# A nanobody meets a Clostridium HipA-domain protein

We begin with a 120-residue nanobody that rests all three of its CDR loops against the strands and neighbouring loops of its target, a HipA N-terminal subdomain 1 domain-containing protein from Clostridium. Every structure and binding outcome here comes from computation, not from experiment.

Target sequence: MSYNQDEILWLVWKKDDKTFKVGELHRRHGKYYFKYDVKGVEKASEYNFRLLPYLPKVDAEYFREELFRSFAERIPNKEKRNIDEVLRQHGVEEYDEFELLKKTGGKSEHDNLEFVVPDELSDNL

Starting binder: EVQLVESGGRLVRTGGSLRLSCAASGLTSGFYLMSWFRQAPGKEREVVADIVSNPDGTWHADFVKGRFTISRDNAKNTVYLQMNSLKPEDTAVYYCARLDFFSPRRYYHWGQGTQVTVSS

Computed backbone of the complex, before any changes:
Amino acid sequence: MSYNQDEILWLVWKKDDKTFKVGELHRRHGKYYFKYDVKGVEKASEYNFRLLPYLPKVDAEYFREELFRSFAERIPNKEKRNIDEVLRQHGVEEYDEFELLKKTGGKSEHDNLEFVVPDELSDNL
Amino acid sequence: EVQLVESGGRLVRTGGSLRLSCAASGLTSGFYLMSWFRQAPGKEREVVADIVSNPDGTWHADFVKGRFTISRDNAKNTVYLQMNSLKPEDTAVYYCARLDFFSPRRYYHWGQGTQVTVSS
């Protein structure tokens, strides 16, 4: 069985040397799907994790034609003057929001969120 | 539990057309992928086409592009594969499969398969 058309990133939240899987972002056919990891969010909430702006329901499945605003803000803007240099620095040949999230982790100095490639998830979670 | 029943496979001549159907029941809410796979004798099973549940978006493998079209009828919970310009190399058992995007178990639910045979 194959998921070879799927691109998946885990959203993790780091606090006090702990790492919590709080969600999954999927890209399928150029479109974006997101869901929180309910158990991970429950555990992270004990350490004051708060749900993301514009994604207020922990048990909903979200869909957008474009990368979610909460995530798009975490990567370099396509219109940035030195965007070609930034792409080269991250080993990305052409501007691709999902690849940039993957390569940069979408990290911010203002929070403890990071996108990571799932550990080898061949057939099970 | 999800149940998938394929139908429509039969013998057709080269250049002919055939429509496969996959009726689904036991469905859950949420986003999902429906796929057609095929397996010819002595070959690995390969994906032919996909359709995502919302919004409808389709993908077709290069070896069938322009000849096969996946589609869906939501009222009937049925996915179709329209197969045109059939070739002998399209002979295979065709399987319908479903993947729920956020299911805790990330595996396809499979139908029983339907045989398509293309004669010269």

Numbering runs sequentially along each chain, without an antibody scheme. In CDR1, Phe31 lies against target Tyr33, Glu61, Tyr62 and Phe63. CDR2 reaches target His29, Lys31 and Phe63. In CDR3, Phe101 touches target Arg28 and Tyr33, while Phe102 spans target His26, Tyr33, Phe34, Lys35 and Glu61. Each trial makes replacements in the best design so far, and only improvements are carried forward.

## Trial 1: Phe31→Trp and Pro55→Val

Against the starting design, the variant with Phe31→Trp and Pro55→Val is predicted to roughly tie on affinity. Trp31 keeps the same four target neighbours and adds a hydrogen bond to Glu61. Val55 still touches target Phe63 but gives up Lys31. Gains and losses may cancel, and we stay with the start.

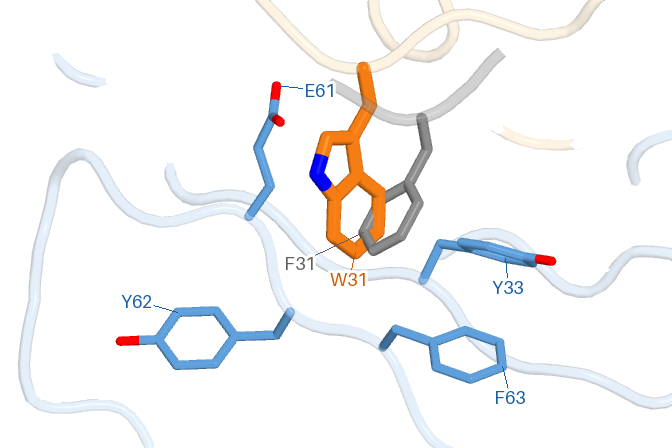
Phe31→Trp beside target Tyr33, Glu61, Tyr62 and Phe63, with the old side chain gray, the new one orange and the target's residues blue. Each close-up shows one of several predicted models, with close polar atoms joined by dashes; the description keeps to bonds found in a majority of the models.

## Trial 2: Leu33→Ile and Phe101→Leu

The variant with Leu33→Ile and Phe101→Leu, set against the start, is a stronger predicted binder. Binder Leu33 only grazes target His29, whereas Ile33 rests on target Arg28. Leu101 keeps target Tyr33 and trades Arg28 for His26. The whole binder shifts, drawing its Pro55 away from target Lys31 and Phe63. Perhaps the smaller leucine lets the loops settle, but we cannot separate the two replacements. Both go forward.

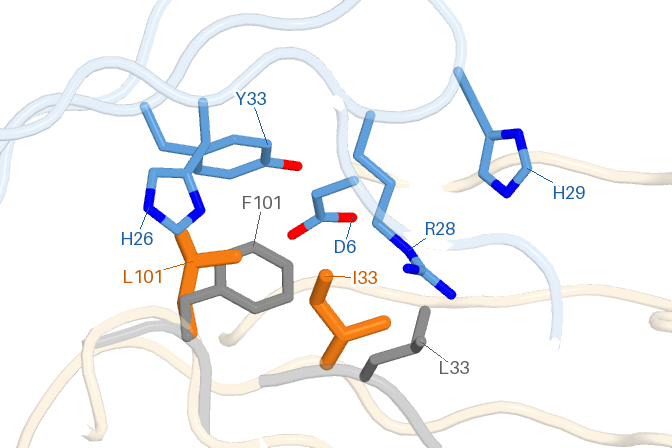
Phe101→Leu and Leu33→Ile near target His26, Arg28, His29 and Tyr33.

## Trial 3: Phe31→Tyr and Thr58→His

Phe31→Tyr with Thr58→His is likely a large setback for modelled binding. Beforehand, Phe31 contacts target Glu61, Tyr62 and Phe63, and binder Thr58 has no lasting partner. The variant cannot be placed reliably, so contacts cannot tell us which replacement is responsible.

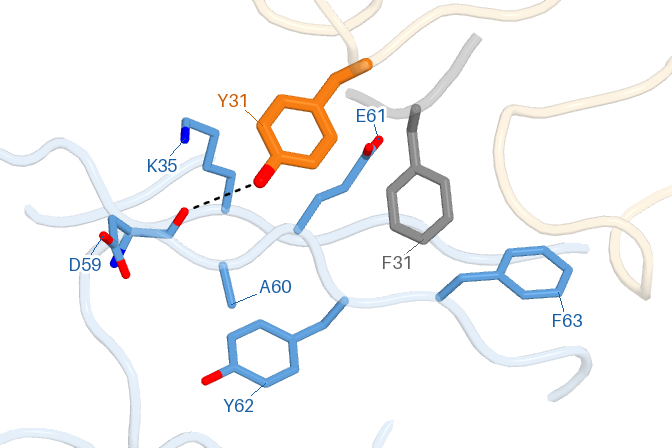
Phe31→Tyr near target Lys35, Glu61, Tyr62 and Phe63.

## Trial 4: Phe102→Val

The Phe102→Val variant is predicted to bind far less strongly than the best design so far. The phenylalanine ring covers target Glu24, His26, Tyr33, Phe34, Lys35 and Glu61, and with valine no dependable binding arrangement emerges. Valine is hydrophobic too, but presumably too short to span this patch.

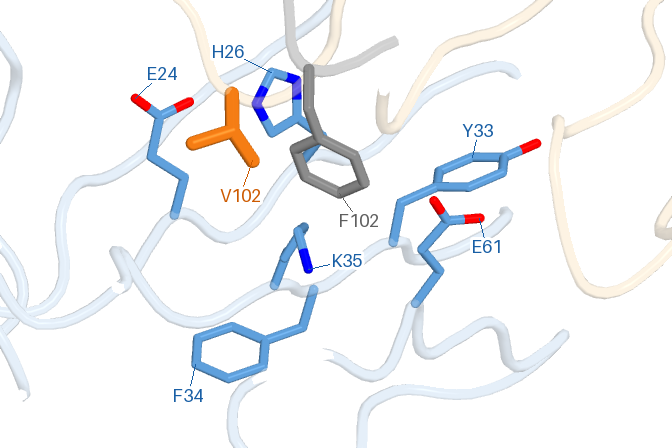
Phe102→Val among target His26, Tyr33, Phe34, Lys35 and Glu61.

## Trial 5: Pro55→Val

The Pro55→Val variant is expected to gain affinity over the best design so far. Since the binder shifted, Pro55 has had no steady partner, and valine restores contact with target Phe63. A branched, nonpolar side chain plausibly suits that ring. The tie in trial 1 may reflect the accompanying tryptophan or the earlier pose. We keep Val55.

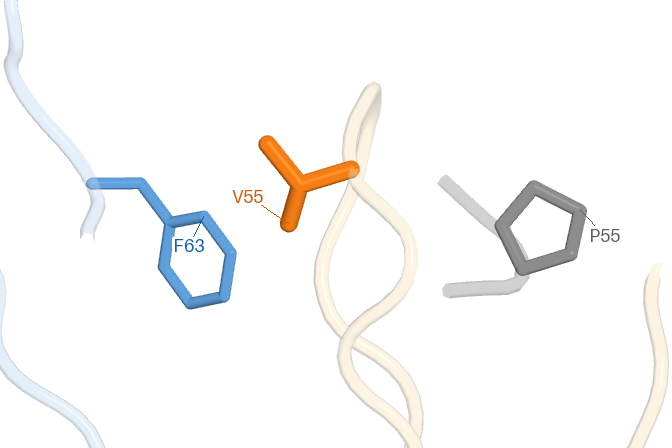
Pro55→Val beside target Phe63, with the old binder laid onto the new pose.

## Trial 6: Phe31→Leu and Gly57→Ala

Against the best design so far, the variant with Phe31→Leu and Gly57→Ala wins on predicted affinity. Leu31 lets go of target Tyr62 but holds Tyr33, Glu61 and Phe63, including the backbone hydrogen bond to Glu61. Where Gly57 merely brushes target Lys31, alanine meets both Lys31 and Phe63. Binder Val52 also moves from target Tyr33 to Phe63, while binder Ile33 moves from target Arg28 to Tyr33.

Small nonpolar side chains now cluster around target Phe63, which may explain the gain, though neither replacement is tested alone. Both are carried forward.

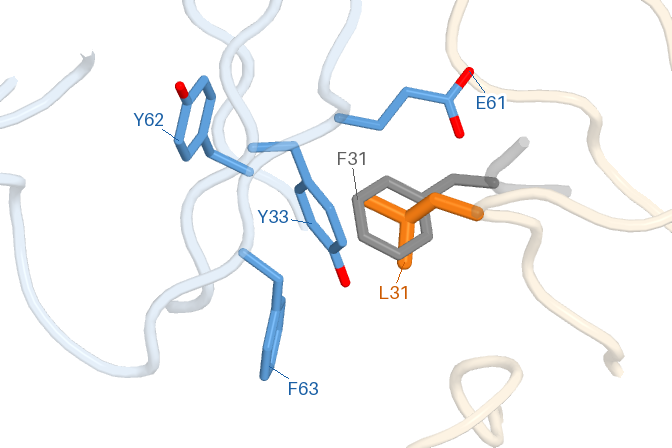
Phe31→Leu beside target Tyr33, Glu61, Tyr62 and Phe63.

## Trial 7: Leu31→Phe and Leu101→Phe

The variant with Leu31→Phe and Leu101→Phe, set against the best design so far, is a much weaker predicted binder. The restored rings touch more of the target: Phe31 adds Tyr62, and Phe101 adds His26 and Arg28. Yet binder Ile33, Val52 and Leu99 lose target Tyr33, Phe63 and Arg28, respectively. The extra bulk seems to come at the neighbours' expense.

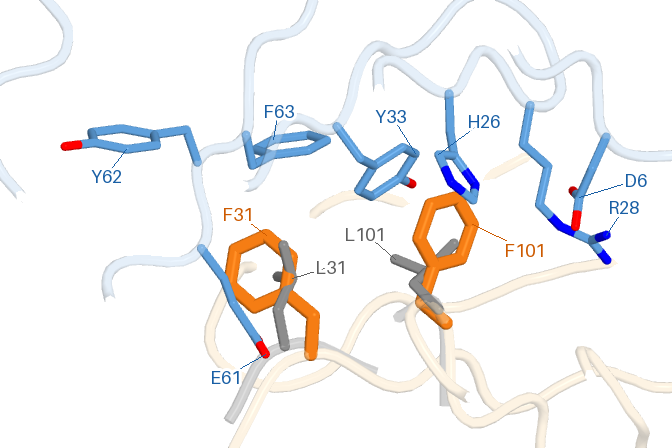
Leu31→Phe and Leu101→Phe near target His26, Arg28, Tyr33, Tyr62 and Phe63.

## Trial 8: Phe102→Asp

Phe102→Asp is predicted to be a major setback. A broad ring lying across target His26, Tyr33 and their neighbours becomes a short carboxylate, and the binder's placement turns uncertain. Aspartate probably sacrifices nonpolar contact while bringing negative charge near target Glu61.

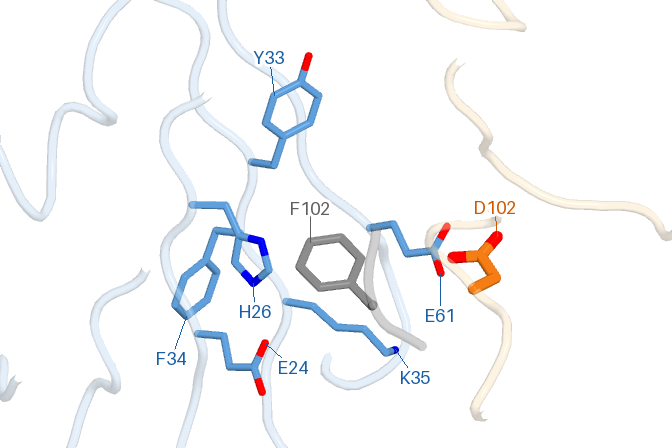
Phe102→Asp near target His26, Tyr33, Lys35 and Glu61, with the variant laid onto the earlier design's pose.

## Trial 9: Val52→Trp and Leu101→Trp

The variant with Val52→Trp and Leu101→Trp probably binds far less strongly, as modelled, than the best design so far. Trp52 keeps target Phe63 and adds Arg28 and Lys31. Trp101 keeps target Tyr33 and adds His26 and Arg28. Meanwhile, binder Thr58 loses its backbone hydrogen bond to target Lys31, Leu99 leaves target Arg28, and Phe102 leaves target Phe34. Large rings again appear to disturb the surrounding fit.

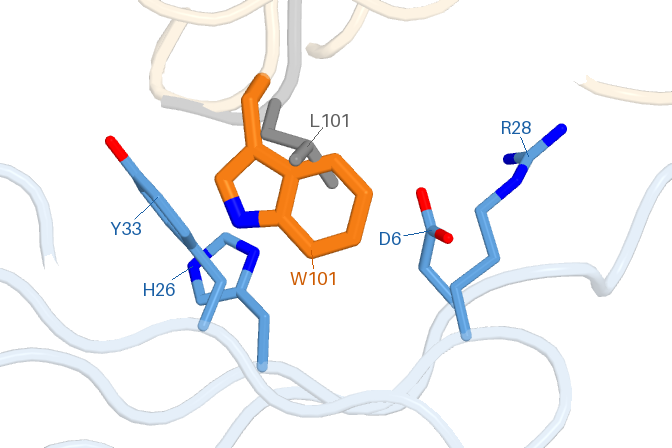
Leu101→Trp beside target Asp6, His26, Arg28 and Tyr33.

## Trial 10: Leu101→Ser

The Leu101→Ser variant is expected to lose affinity relative to the best design so far. Leucine leans on target Tyr33, whereas the serine variant has a backbone hydrogen bond to target His26 instead. That bond apparently does not repay the lost packing, so simply being small is not enough here.

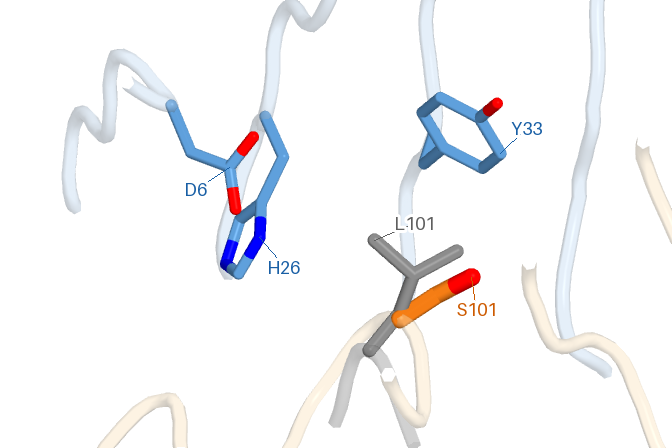
Leu101→Ser beside target Asp6, His26 and Tyr33.

## Trial 11: Ala57→Tyr and Phe102→Arg

Against the best design so far, the variant with Ala57→Tyr and Phe102→Arg loses heavily on predicted affinity. One replacement adds bulk where alanine meets target Lys31 and Phe63, and the other puts charge where the ring covers target Tyr33. Either could hurt, but there is no trustworthy pose to inspect.

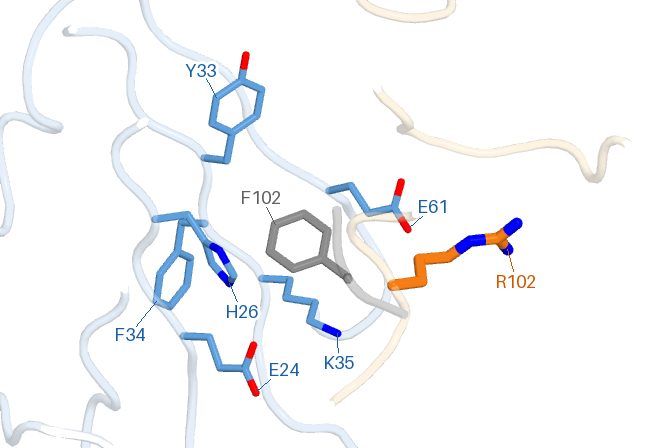
Phe102→Arg among target His26, Tyr33, Phe34, Lys35 and Glu61.

## Trial 12: Phe102→Arg

The Phe102→Arg variant, set against the best design so far, is computed to be a far weaker binder. All of the ring's packing disappears, and arginine's positive charge lands near target Lys35, where repulsion is likely. Binder Arg106 also loses its salt bridge to target Asp6. So this replacement does serious damage even on its own.

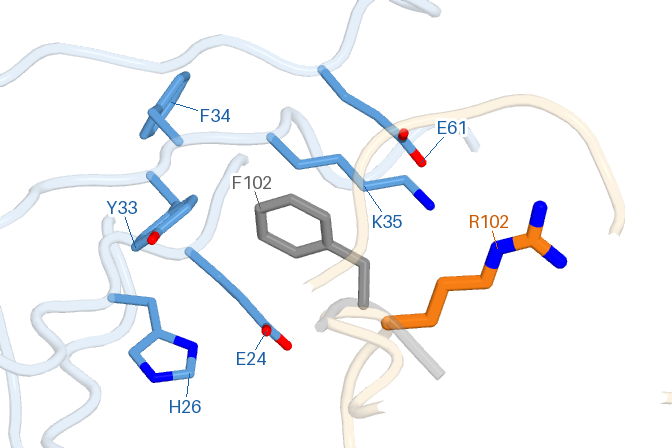
Phe102→Arg near target Glu24, Tyr33, Lys35 and Glu61.

## Trial 13: Leu101→His and Phe102→Tyr

Leu101→His with Phe102→Tyr is likely a severe setback for computed binding. Both original side chains rest on target Tyr33, and both replacements add polar groups, which can be costly to bury. The variant has no reliable pose, and we cannot say whether tyrosine alone would be tolerated.

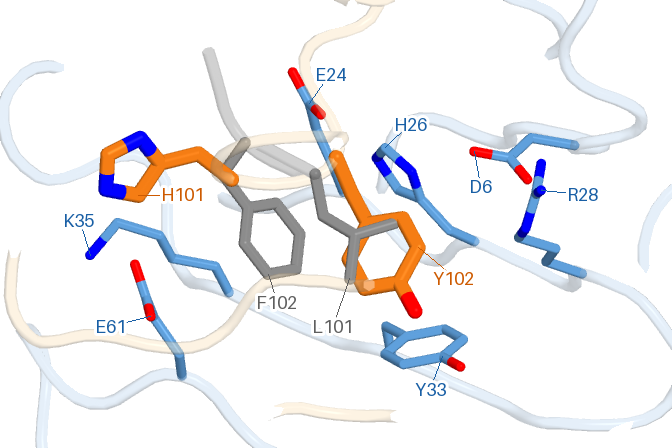
Phe102→Tyr and Leu101→His near target His26, Arg28, Tyr33 and Lys35, with the variant laid onto the earlier design's pose.

## Trial 14: Leu31→Asn

The Leu31→Asn variant is predicted to bind less strongly than the best design so far. Asparagine stays against target Glu61 and adds a hydrogen bond to its backbone, but loses target Tyr33 and Phe63. Because the two side chains are similar in size, this suggests that leucine's nonpolar surface matters beside those rings.

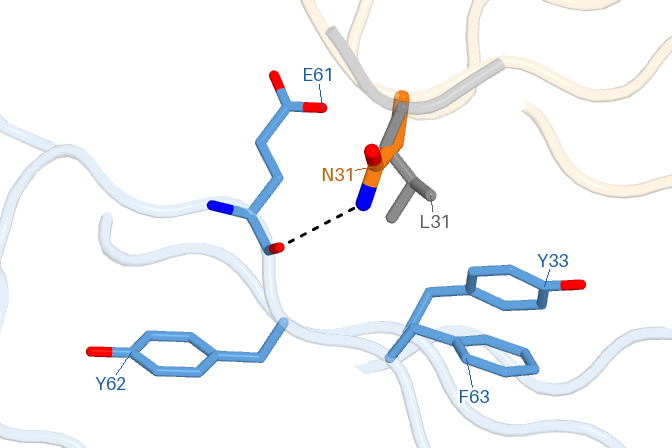
Leu31→Asn beside target Tyr33, Glu61, Tyr62 and Phe63.

## Trial 15: Leu31→Trp

The Leu31→Trp variant is expected to lose a great deal of affinity. Tryptophan keeps target Glu61 and Phe63 and gains a hydrogen bond to the Glu61 backbone, but loses target Tyr33. Over in CDR3, Leu99 parts from target Arg28, and Arg106 from target Asp6. Tryptophan was part of a tie in trial 1, but the present interface seems to accommodate its bulk poorly.

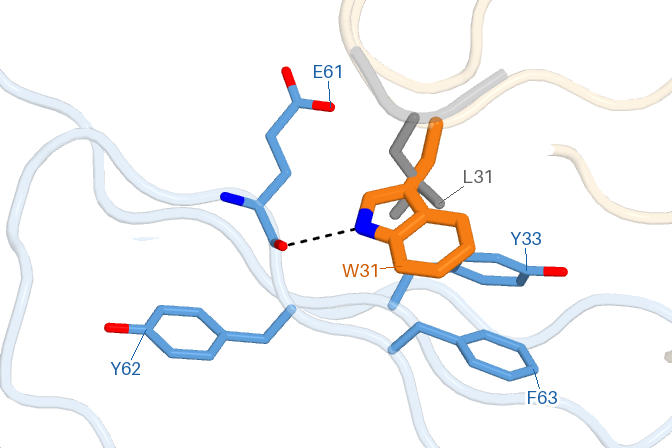
Leu31→Trp beside target Tyr33, Glu61, Tyr62 and Phe63.

## Trial 16: Leu31→Phe and Trp59→Pro

Against the best design so far, the variant with Leu31→Phe and Trp59→Pro loses badly on predicted affinity. Phenylalanine adds bulk beside target Tyr33 and Phe63. Proline removes the ring that rests on target His29 and may distort the CDR2 backbone. With no convincing pose, both explanations remain tentative.

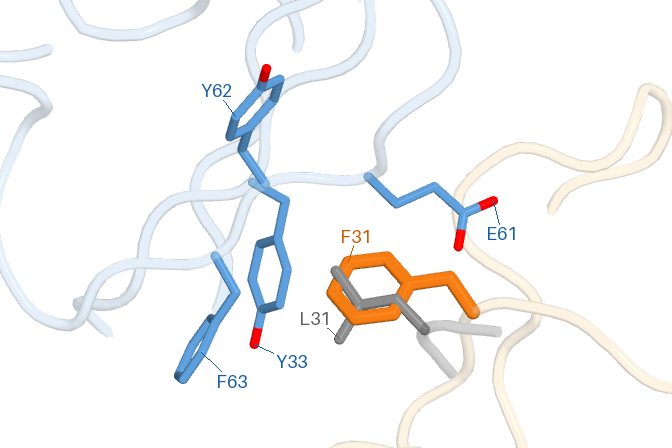
Leu31→Phe beside target Tyr33, Glu61, Tyr62 and Phe63.

## Trial 17: Asp50→Asn and Leu101→His

The variant with Asp50→Asn and Leu101→His, set against the best design so far, is a much weaker predicted binder. Binder Asp50 forms a salt bridge with target Arg28 and a hydrogen bond with target His29. Neutral asparagine cannot keep that bridge, and histidine brings polarity where leucine meets target Tyr33. The variant's placement is too uncertain to divide the blame.

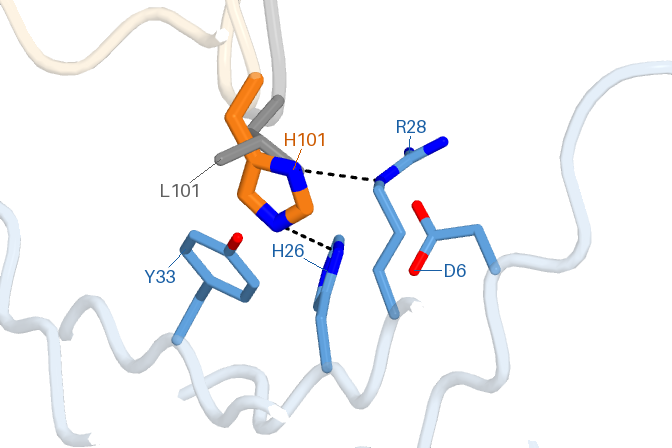
Leu101→His beside target Asp6, His26, Arg28 and Tyr33.

## Trial 18: Phe102→Lys

The Phe102→Lys variant is expected to lose affinity sharply against the best design so far. Lysine forms a salt bridge with target Glu61 but abandons target His26, Tyr33, Phe34 and Lys35. Binder Trp110 also loses target Tyr3. One favorable charge pair seems a poor exchange for the ring's broad contact.

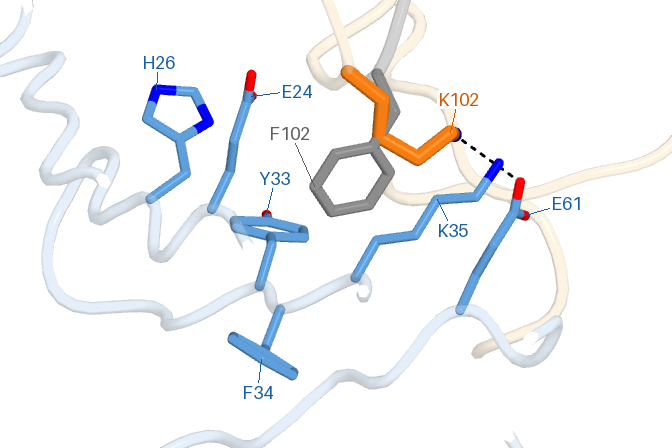
Phe102→Lys among target His26, Tyr33, Phe34, Lys35 and Glu61.

## What this target wants from a binder

The best design overall comes from trial 6. It carries Phe31→Leu, Leu33→Ile, Pro55→Val, Gly57→Ala and Phe101→Leu, and it is predicted to bind far better than the start, though confidence in its modelled interface is moderate.

Final binder: EVQLVESGGRLVRTGGSLRLSCAASGLTSGLYIMSWFRQAPGKEREVVADIVSNVDATWHADFVKGRFTISRDNAKNTVYLQMNSLKPEDTAVYYCARLDLFSPRRYYHWGQGTQVTVSS

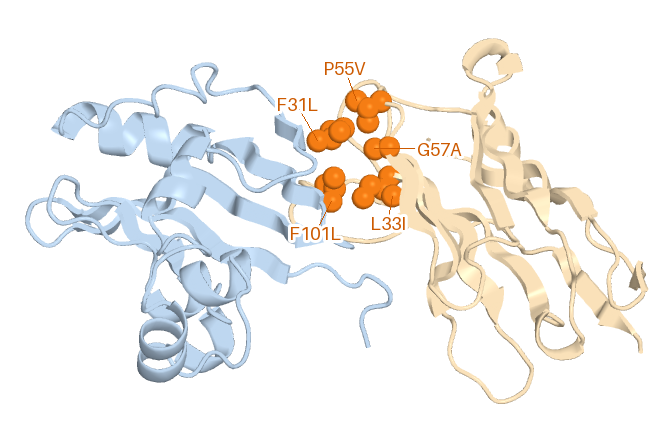
The final complex, with the target pale blue, the binder pale orange and the side chains that differ from the start as orange spheres.

The predictions favor covering target Tyr33 and Phe63 with nonpolar side chains of well-matched size. The clearest preference is for phenylalanine at binder position 102, where valine, aspartate, arginine and lysine each fare far worse. At binder positions 31 and 101, leucine is favored: the polar replacements tested alone lose packing, while large rings, mostly tested in pairs, tend to cost contacts elsewhere.

In CDR2, the favored design gathers Val52, Val55 and Ala57 around target Phe63, with only Val55 supported by a single replacement. It also keeps binder Asp50 paired with target Arg28 and binder Trp59 against target His29, though the evidence for each comes from a double replacement. Above all, the predictions favor avoiding charge at binder position 102, added bulk at 31 and 101, and any trade of broad nonpolar contact for a lone hydrogen bond or salt bridge.